Biochemist: The target is 3-oxoadipate CoA-transferase: MFRLSSEDLARRVAEDIPDGSYVNLGIGMPTRVANFVAGDKQVIYHSENGILGVGPAPKPGEENTNLINAGKQYVTLLPGGCYFDNAESFAMMRGGHLDIAVLGAFQVAENGDLANWATNEDKFPPAVGGAMDLAVGAKRLFVIMRHSTRDNDPKILQRCTFPLTGTGVVSRIFTDLAVLDVTPEGLQIIELFGSNTFEEVQAVTGARLLPPLTS

The starting minibinder is: MSEEEATIEQIEFVIRALEQVRAGGLRSQFSDDEEEADYKLWVEHELRMLRRRLAYVRAALAARQ

Predicted complex (target, then binder):
């Protein structure tokens, strides 16, 4: 099977981020997505440091050492941009002001359940409806992940076996094999990467996939 | 129980759970080494964010009393 590199996977996620979006990128693989957002898109990243409204690179000698993007490059603050504290950042997520969150996952279920905070089956009750659910309050949640384990055990399942982070929150799953939409009708294949076939990807997926719509 | 008290209780639970995960190490349910490394970074980051959020909610509750 053809598998995207981590870099190419992050690039593919970046392609789906609309111009003018407010985006939260989680730690790990999601962080790399910012490196590949097209230069003509105006994407506004929400960060734990409370920067909103990232602008173009500063002129030499005008750098502010406190304004660094996820790629560790100096940036400026656009007109109307601001700093905010953790309380404002938290309220922003709760209020539905984020268009997209990009997170990693251990497992995703066909109904959009997300498991990304623990791997100890049945050891912890689900951490839903609390601080974890508040962190994923974006209008759409994109998951970036490997499709299967090294031994080809499925990570996309009928039902998560690891403790849940959120219930029914996932909109789109980007794996090294394919892009899947979570829909009321099931997991819809949006794209198969490289020479991957529906049958090959289905064989390493623990839930029924809907084949790609028309060639 | 007030909304703030319920939120505090939930945050405290998640902090304790993540501390147990960190202290005991995760047994081999990771798909690969990159996933495990990313998870360890995520745990440290999440604990810091949850502790900040906890302090904020506690301060908000105290200010109403």
């Amino acid at each position: 099977m053809f598998r995207l590199s981590s870099e190419d996977l992050a690039r593919r996620v970046a392609e789906d981020i609309p111009d003018g979006s407010y985006v939260n990128l989680g730690i790990g693989m999601p962080t790399r997505v910012a490196n590949f957002v097209a230069g003509d898109k105006q994407v506004i990243y929400h960060s734990e440091n409370g920067i909103l409204g990232v602008g173009p690179a500063p002129k030499p000698g005008e750098e502010n050492t406190n304004l660094i993007n996820a790629g560790k490059q100096y940036v400026t603050l656009l007109p109307g941009g601001c700093y905010f504290d953790n309380a404002e950042s938290f309220a922003m997520m709760r209020g539905g002001h984020l268009d997209i969150a990009v997170l990693g996952a251990f497992q995703v279920a066909e109904n959009g359940d997300l498991a990304n905070w623990a791997t100890n089956e049945d050891k912890f009750p689900p951490a839903v409806g609390g601080a974890m659910d508040l962190a994923v309050g974006a209008k759409r949640l994109f998951v970036i992940m490997r499709h299967s384990t090294r031994d080809n055990d499925p990570k996309i399942l009928q039902r998560c076996t690891f403790p849940l982070t959120g219930t029914g929150v996932v909109s789109r799953i980007f794996t090294d094999l394919a892009v899947l939409d979570v829909t009321p009708e099931g997991l819809q294949i949006i794209e198969l990467f490289g020479s991957n076939t529906f049958e090959e990807v289905q064989a390493v997926t623990g839930a029924r996939l809907l084949p790609p719509l028309t060639s | 129980m007030s909304e703030e008290e319920a939120t505090i209780e939930q945050i405290e639970f998640v902090i304790r759970a993540l501390e147990q995960v960190r202290a005991g190490g995760l047994r081999s349910q990771f798909s690969d080494d990159e996933e495990e490394a990313d998870y360890k970074l995520w745990v440290e980051h999440e604990l810091r964010m949850l502790r900040r959020r906890l302090a904020y909610v506690r301060a908000a509750l105290a200010a109403r009393q």

Structural biologist: All structures and outcomes here are computed predictions about the interface, not measurements.

Biochemist: What do L26N and R52I do together?

Structural biologist: Predicted binding is essentially unchanged. Binder loop residue 26 loses its faint touch on the target's Thr119 and Asn120, while Ile52, in the second helix, settles against target Asn86, which arginine only grazed. The starting design remains the incumbent.

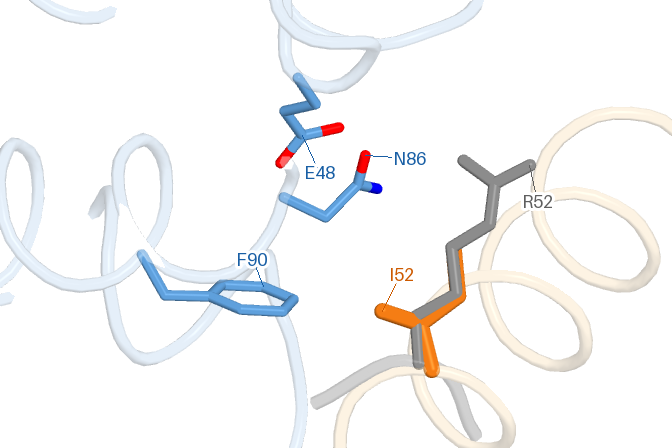
R52I near target Glu48, Asn86 and Phe90, with the old side chain gray, the new one orange and target residues blue. Dashes in these pictures mark polar contacts in a single prediction; a bond that most other predictions lack is treated as absent in the text.

Biochemist: What about F13M with E35I?

Structural biologist: Predicted binding is weaker. In the incumbent, first-helix Phe13 rests on target Pro125, and second-helix Glu35 pairs with target Lys155. Isoleucine cannot form that salt bridge, but the mutant has no reliable pose, so the cause is uncertain.

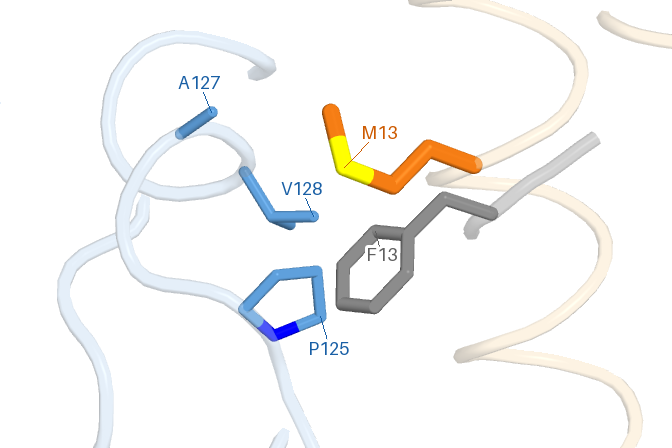
F13M beside target Pro125, Ala127 and Val128.

Biochemist: And S31A, in the binder's loop?

Structural biologist: It is predicted to stabilize the complex, and this mutant becomes the incumbent. Serine lay against target Thr149 and Lys155, with a backbone hydrogen bond to Arg150. Alanine sits against target Arg146 instead, and the backbone of binder Arg27 and Phe30 now bonds to Arg150. Losing the hydroxyl may let the loop seat better.

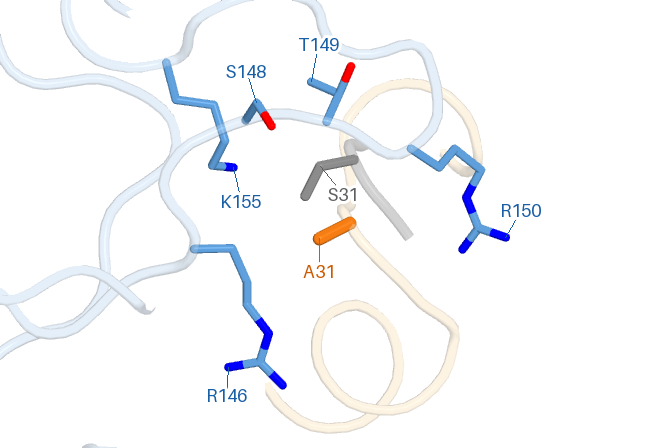
S31A among target Arg146, Thr149, Arg150 and Lys155.

Biochemist: How does A31S fare alongside Y39Q?

Structural biologist: Predicted binding is weaker. Ser31 hydrogen-bonds to target Ser148 and Lys155, but the binder's Arg27 and Phe30 lose backbone bonds to target Arg150. In the second helix, Gln39 keeps tyrosine's contact with target Phe106 and shifts its hydrogen bond from the Trp117 backbone to Ala118. Either mutation could be responsible, and Ala31 and Tyr39 stay.

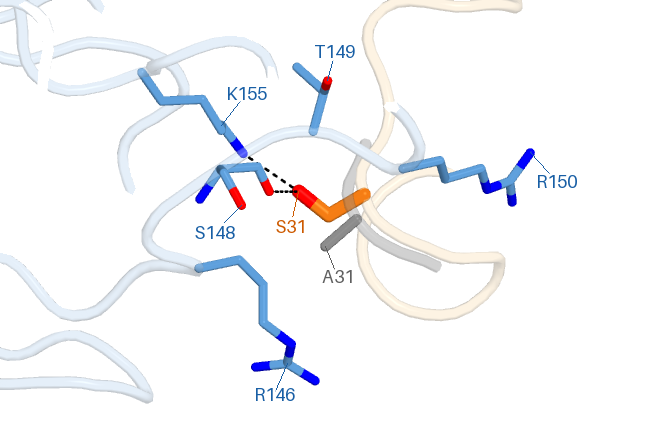
A31S with target Arg146, Ser148, Arg150 and Lys155.

Biochemist: What happens with V14Q in the first helix?

Structural biologist: Predicted binding holds about level. Valine touched target Trp117, whereas the longer glutamine reaches Phe124 and Pro125, which binder Phe13 and Ala17 partly pay for by leaving Phe124. It looks like an even exchange, and valine stays.

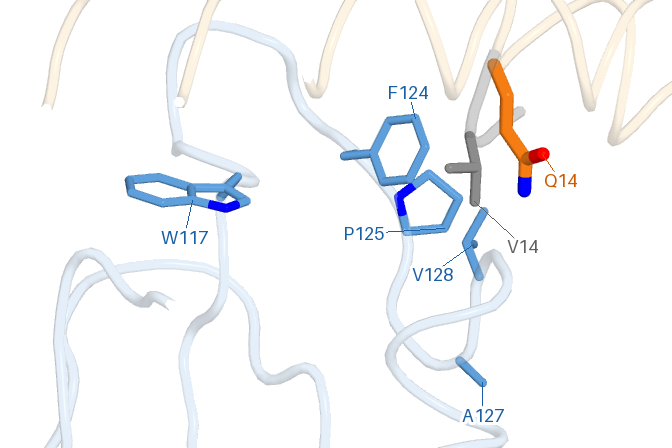
V14Q near target Trp117, Phe124 and Pro125.

Biochemist: And F13I combined with E35V?

Structural biologist: The pair is predicted to destabilize the complex greatly, leaving no dependable pose. Binder Phe13 covered target Phe124 and Pro125, and Glu35 paired with target Lys155. Losing the ring, the charge or both could matter, and valine also favors helices less than glutamate does.

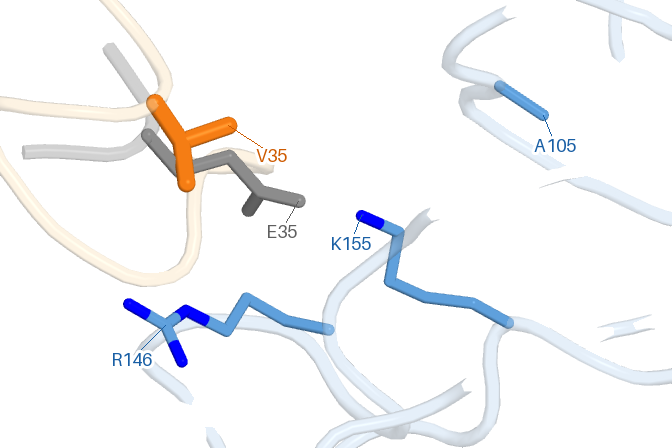
E35V beside target Ala105, Arg146 and Lys155.

Biochemist: What of the second-helix neighbors D38H and Y39V?

Structural biologist: Predicted binding is much weaker, and the mutant cannot be placed with confidence. Binder Asp38 had a salt bridge to target Arg32 and a hydrogen bond to the Met29 backbone. Tyr39 linked target Phe106 with the Trp117 backbone. Histidine lacks the negative charge and valine the reach and hydroxyl, so either could contribute.

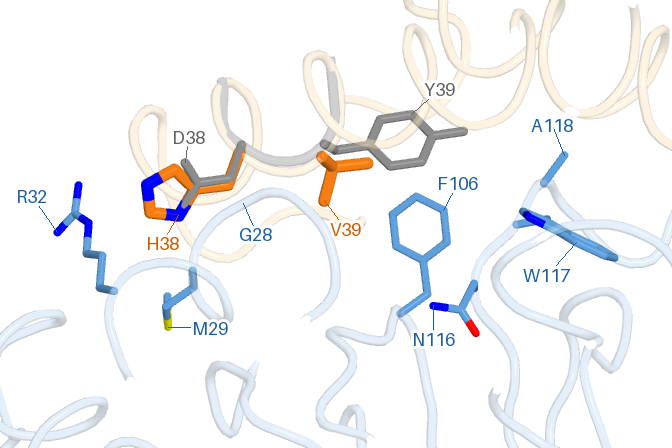
D38H and Y39V with target Met29, Arg32, Phe106 and Trp117.

Biochemist: What does E34T do alone?

Structural biologist: It is predicted to destabilize the complex severely, with no trustworthy pose. Near the start of the binder's second helix, Glu34 bridges the target's Arg32 and Arg146 and hydrogen-bonds to Ser6. Short, neutral threonine presumably cannot serve that positive site.

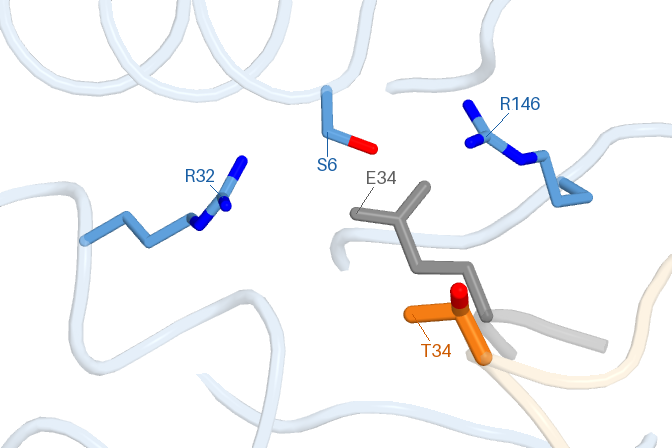
E34T facing target Ser6, Arg32 and Arg146.

Biochemist: How about Q29L with E35D?

Structural biologist: Predicted binding is stronger, making this the incumbent. In the loop, Leu29 keeps glutamine's contacts with target Phe106, Thr119 and Phe162, though a backbone bond to Lys155 goes. Asp35 retains the salt bridge to target Lys155. Leucine plausibly suits those aromatic neighbors better, but the two contributions cannot be separated.

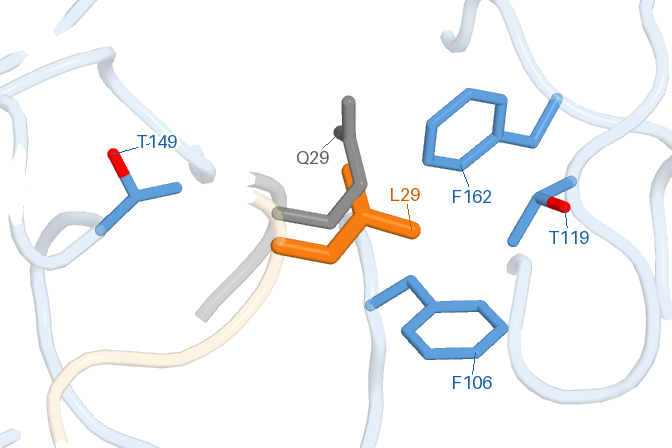
Q29L against target Phe106, Thr119 and Phe162.

Biochemist: And L26F together with R52A?

Structural biologist: They are predicted to destabilize the complex. Phe26 makes fuller contact with target Thr119, but binder Leu29 loses its own contact there, and Ala52 gives up arginine's hydrogen bond to target Asn86. Both positions changed earlier without a net cost, so these particular side chains may be at fault.

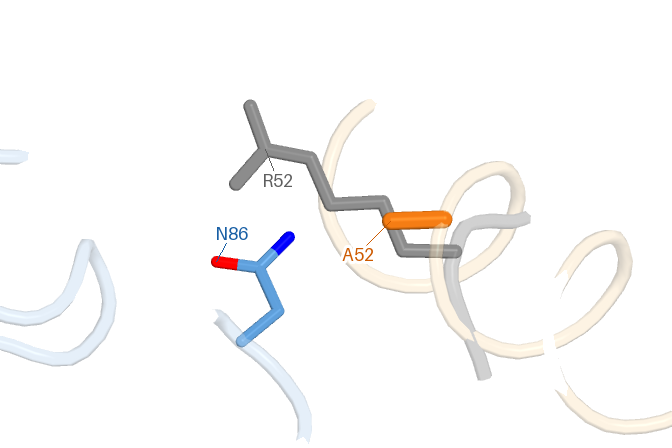
R52A near target Asn86.

Biochemist: What follows from D32Q in the loop?

Structural biologist: Much weaker predicted binding. Binder Asp32 formed a salt bridge with target Arg146, and glutamine offers only a hydrogen bond. Its acidic neighbors rearrange too: Glu34 loses Arg146, and Asp35 switches to it from target Lys155. Removing one charge seems to unsettle the whole network.

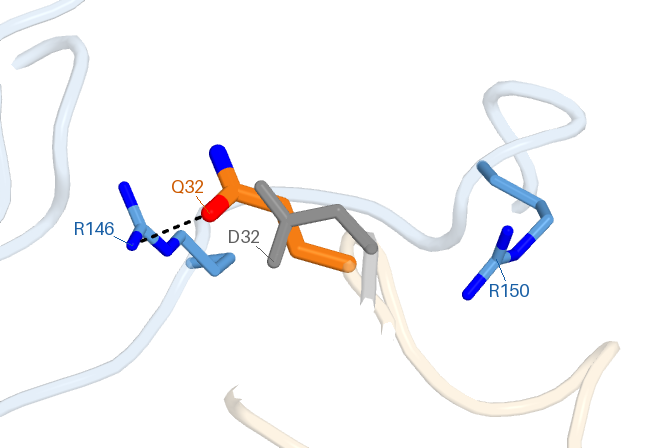
D32Q beside target Arg146 and Arg150.

Biochemist: What about W42F and V43A, in the second helix?

Structural biologist: Predicted binding is much stronger, and this mutant takes over as incumbent. Phe42 keeps tryptophan's contacts with target Ile27 and Trp117 but releases Asn116. Residue 43 has no consistent target contact before or after. Meanwhile binder Phe13 gains target Thr119, Glu121 and Pro163. The smaller side chains may let the helices settle differently, though neither mutation can claim the credit alone.

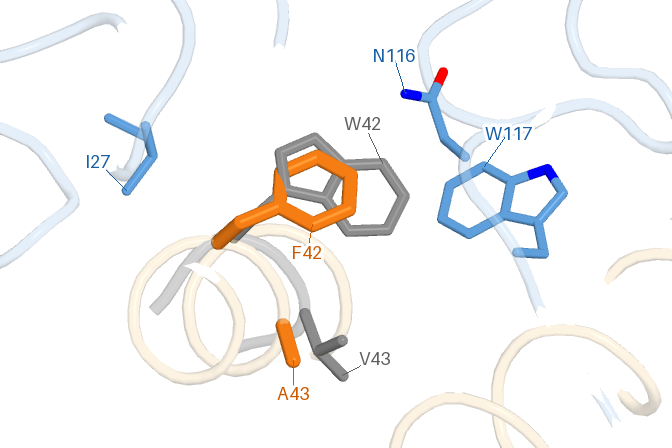
W42F and V43A with target Ile27, Asn116 and Trp117.

Biochemist: How does F13T with A31Y compare?

Structural biologist: It is predicted to destabilize the complex. Binder Phe13 spread across target Thr119, Glu121, Phe124, Pro125, Val128 and Pro163, while threonine holds none of them. Tyr31 keeps target Arg146 and adds a hydrogen bond to Arg3, but binder Arg27 loses its backbone bond to target Arg150. The lost aromatic packing is a likely contributor.

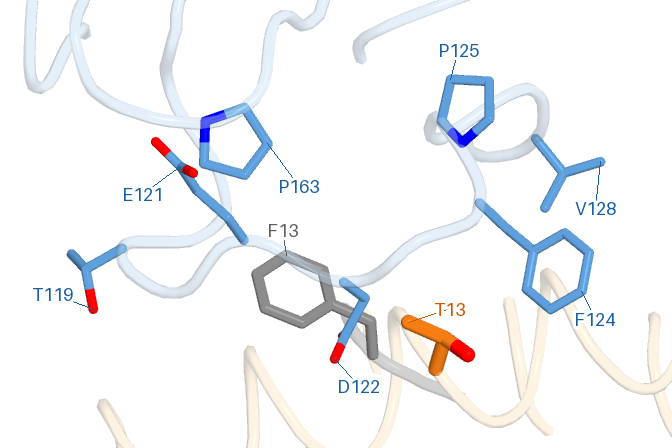
F13T near target Thr119, Glu121, Phe124, Pro125, Val128 and Pro163.

Biochemist: And Y39I paired with H45I?

Structural biologist: Predicted binding is far weaker. Ile39 still touches target Phe106 but cannot make tyrosine's hydrogen bond, now to the Asn116 backbone. Further along the helix, Ile45 keeps histidine's contacts with target Ile27 and Ala70 and adds Lys72. Binder Asp38 also leaves target Gly28 and Met29, so two β-branched residues may seat this helix poorly.

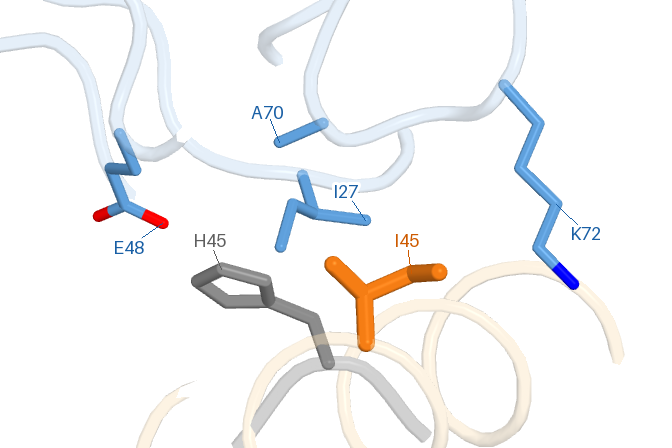
H45I among target Ile27, Glu48, Ala70 and Lys72.

Biochemist: What do Q10I and Y39D give?

Structural biologist: A large predicted destabilization, with no reliable pose to inspect. First-helix Gln10 had rested on target Val128. Asp39 would put a short, charged group where tyrosine's ring met target Phe106, which seems unfavorable, although Q10I could share the blame.

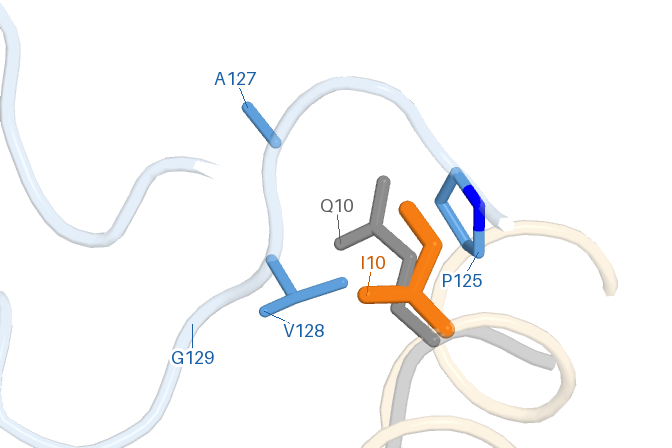
Q10I, laid onto the incumbent's pose, near target Pro125, Ala127 and Val128.

Biochemist: How about D32E with R48G?

Structural biologist: Predicted binding is much weaker. Binder Glu32 keeps the charge yet loses the salt bridge to target Arg146, making a backbone bond to Arg150 instead, so length may matter too. Gly48 removes arginine's proximity to the like-charged target Lys72, but also its hydrogen bond to the Ala70 backbone, and glycine may loosen the second helix.

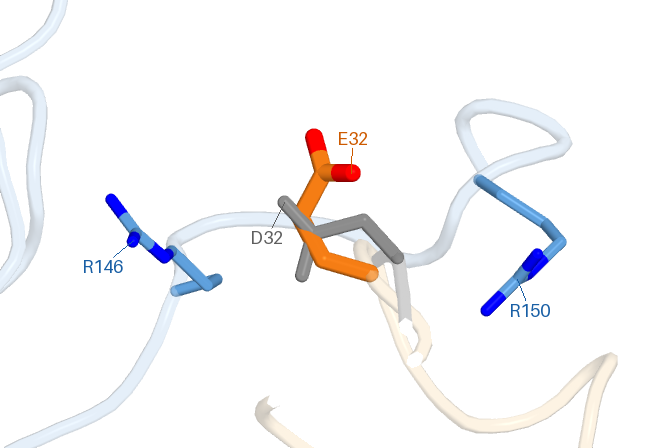
D32E beside target Arg146 and Arg150.

Biochemist: Which design comes out best overall?

Structural biologist: The incumbent carrying Q29L, S31A, E35D, W42F and V43A. Its interface is confidently modelled, and its predicted binding is much stronger than the starting design's.

Its sequence is: MSEEEATIEQIEFVIRALEQVRAGGLRSLFADDEDEADYKLFAEHELRMLRRRLAYVRAALAARQ

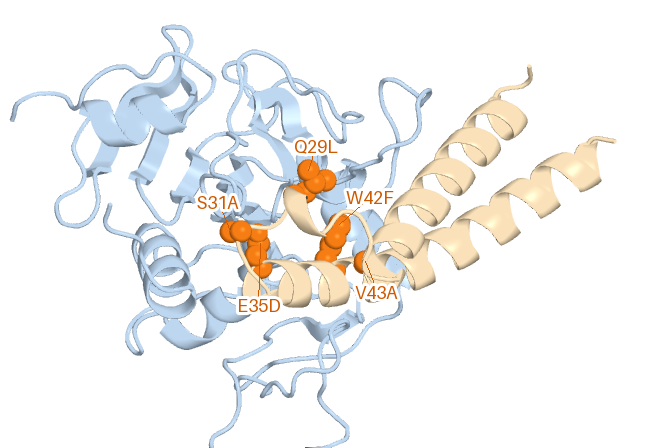
The final complex, with the target pale blue, the binder pale orange and side chains that differ from the start as orange spheres.

Biochemist: So what does this target want from a binder?

Structural biologist: The predictions favor acidic side chains facing its basic patch: binder Asp32 at target Arg146, Glu34 at Arg32 and Arg146, Asp35 at Lys155, and Asp38 at Arg32. The evidence is clearest for positions 32 and 34, where single neutral replacements are very costly. Alanine is preferred to serine at 31, with the nearby backbone bonding to target Arg150.

They also favor aromatic and hydrophobic packing: binder Phe13 on the target loop around Phe124 and Pro125, Leu29 against Phe106 and Phe162, Tyr39 on Phe106 with its hydroxyl reaching the target backbone, and Phe42, accompanied by Ala43, against Ile27 and Trp117. Those preferences rest on paired mutations and are less certain. Positions 14, 26 and 52 tolerate some change.

Avoid neutralizing the acidic cluster or replacing the rings at 13 and 39, since every such mutant has weaker predicted binding. Nor should a new hydrogen bond be trusted on its own, because it can come at the expense of contacts elsewhere.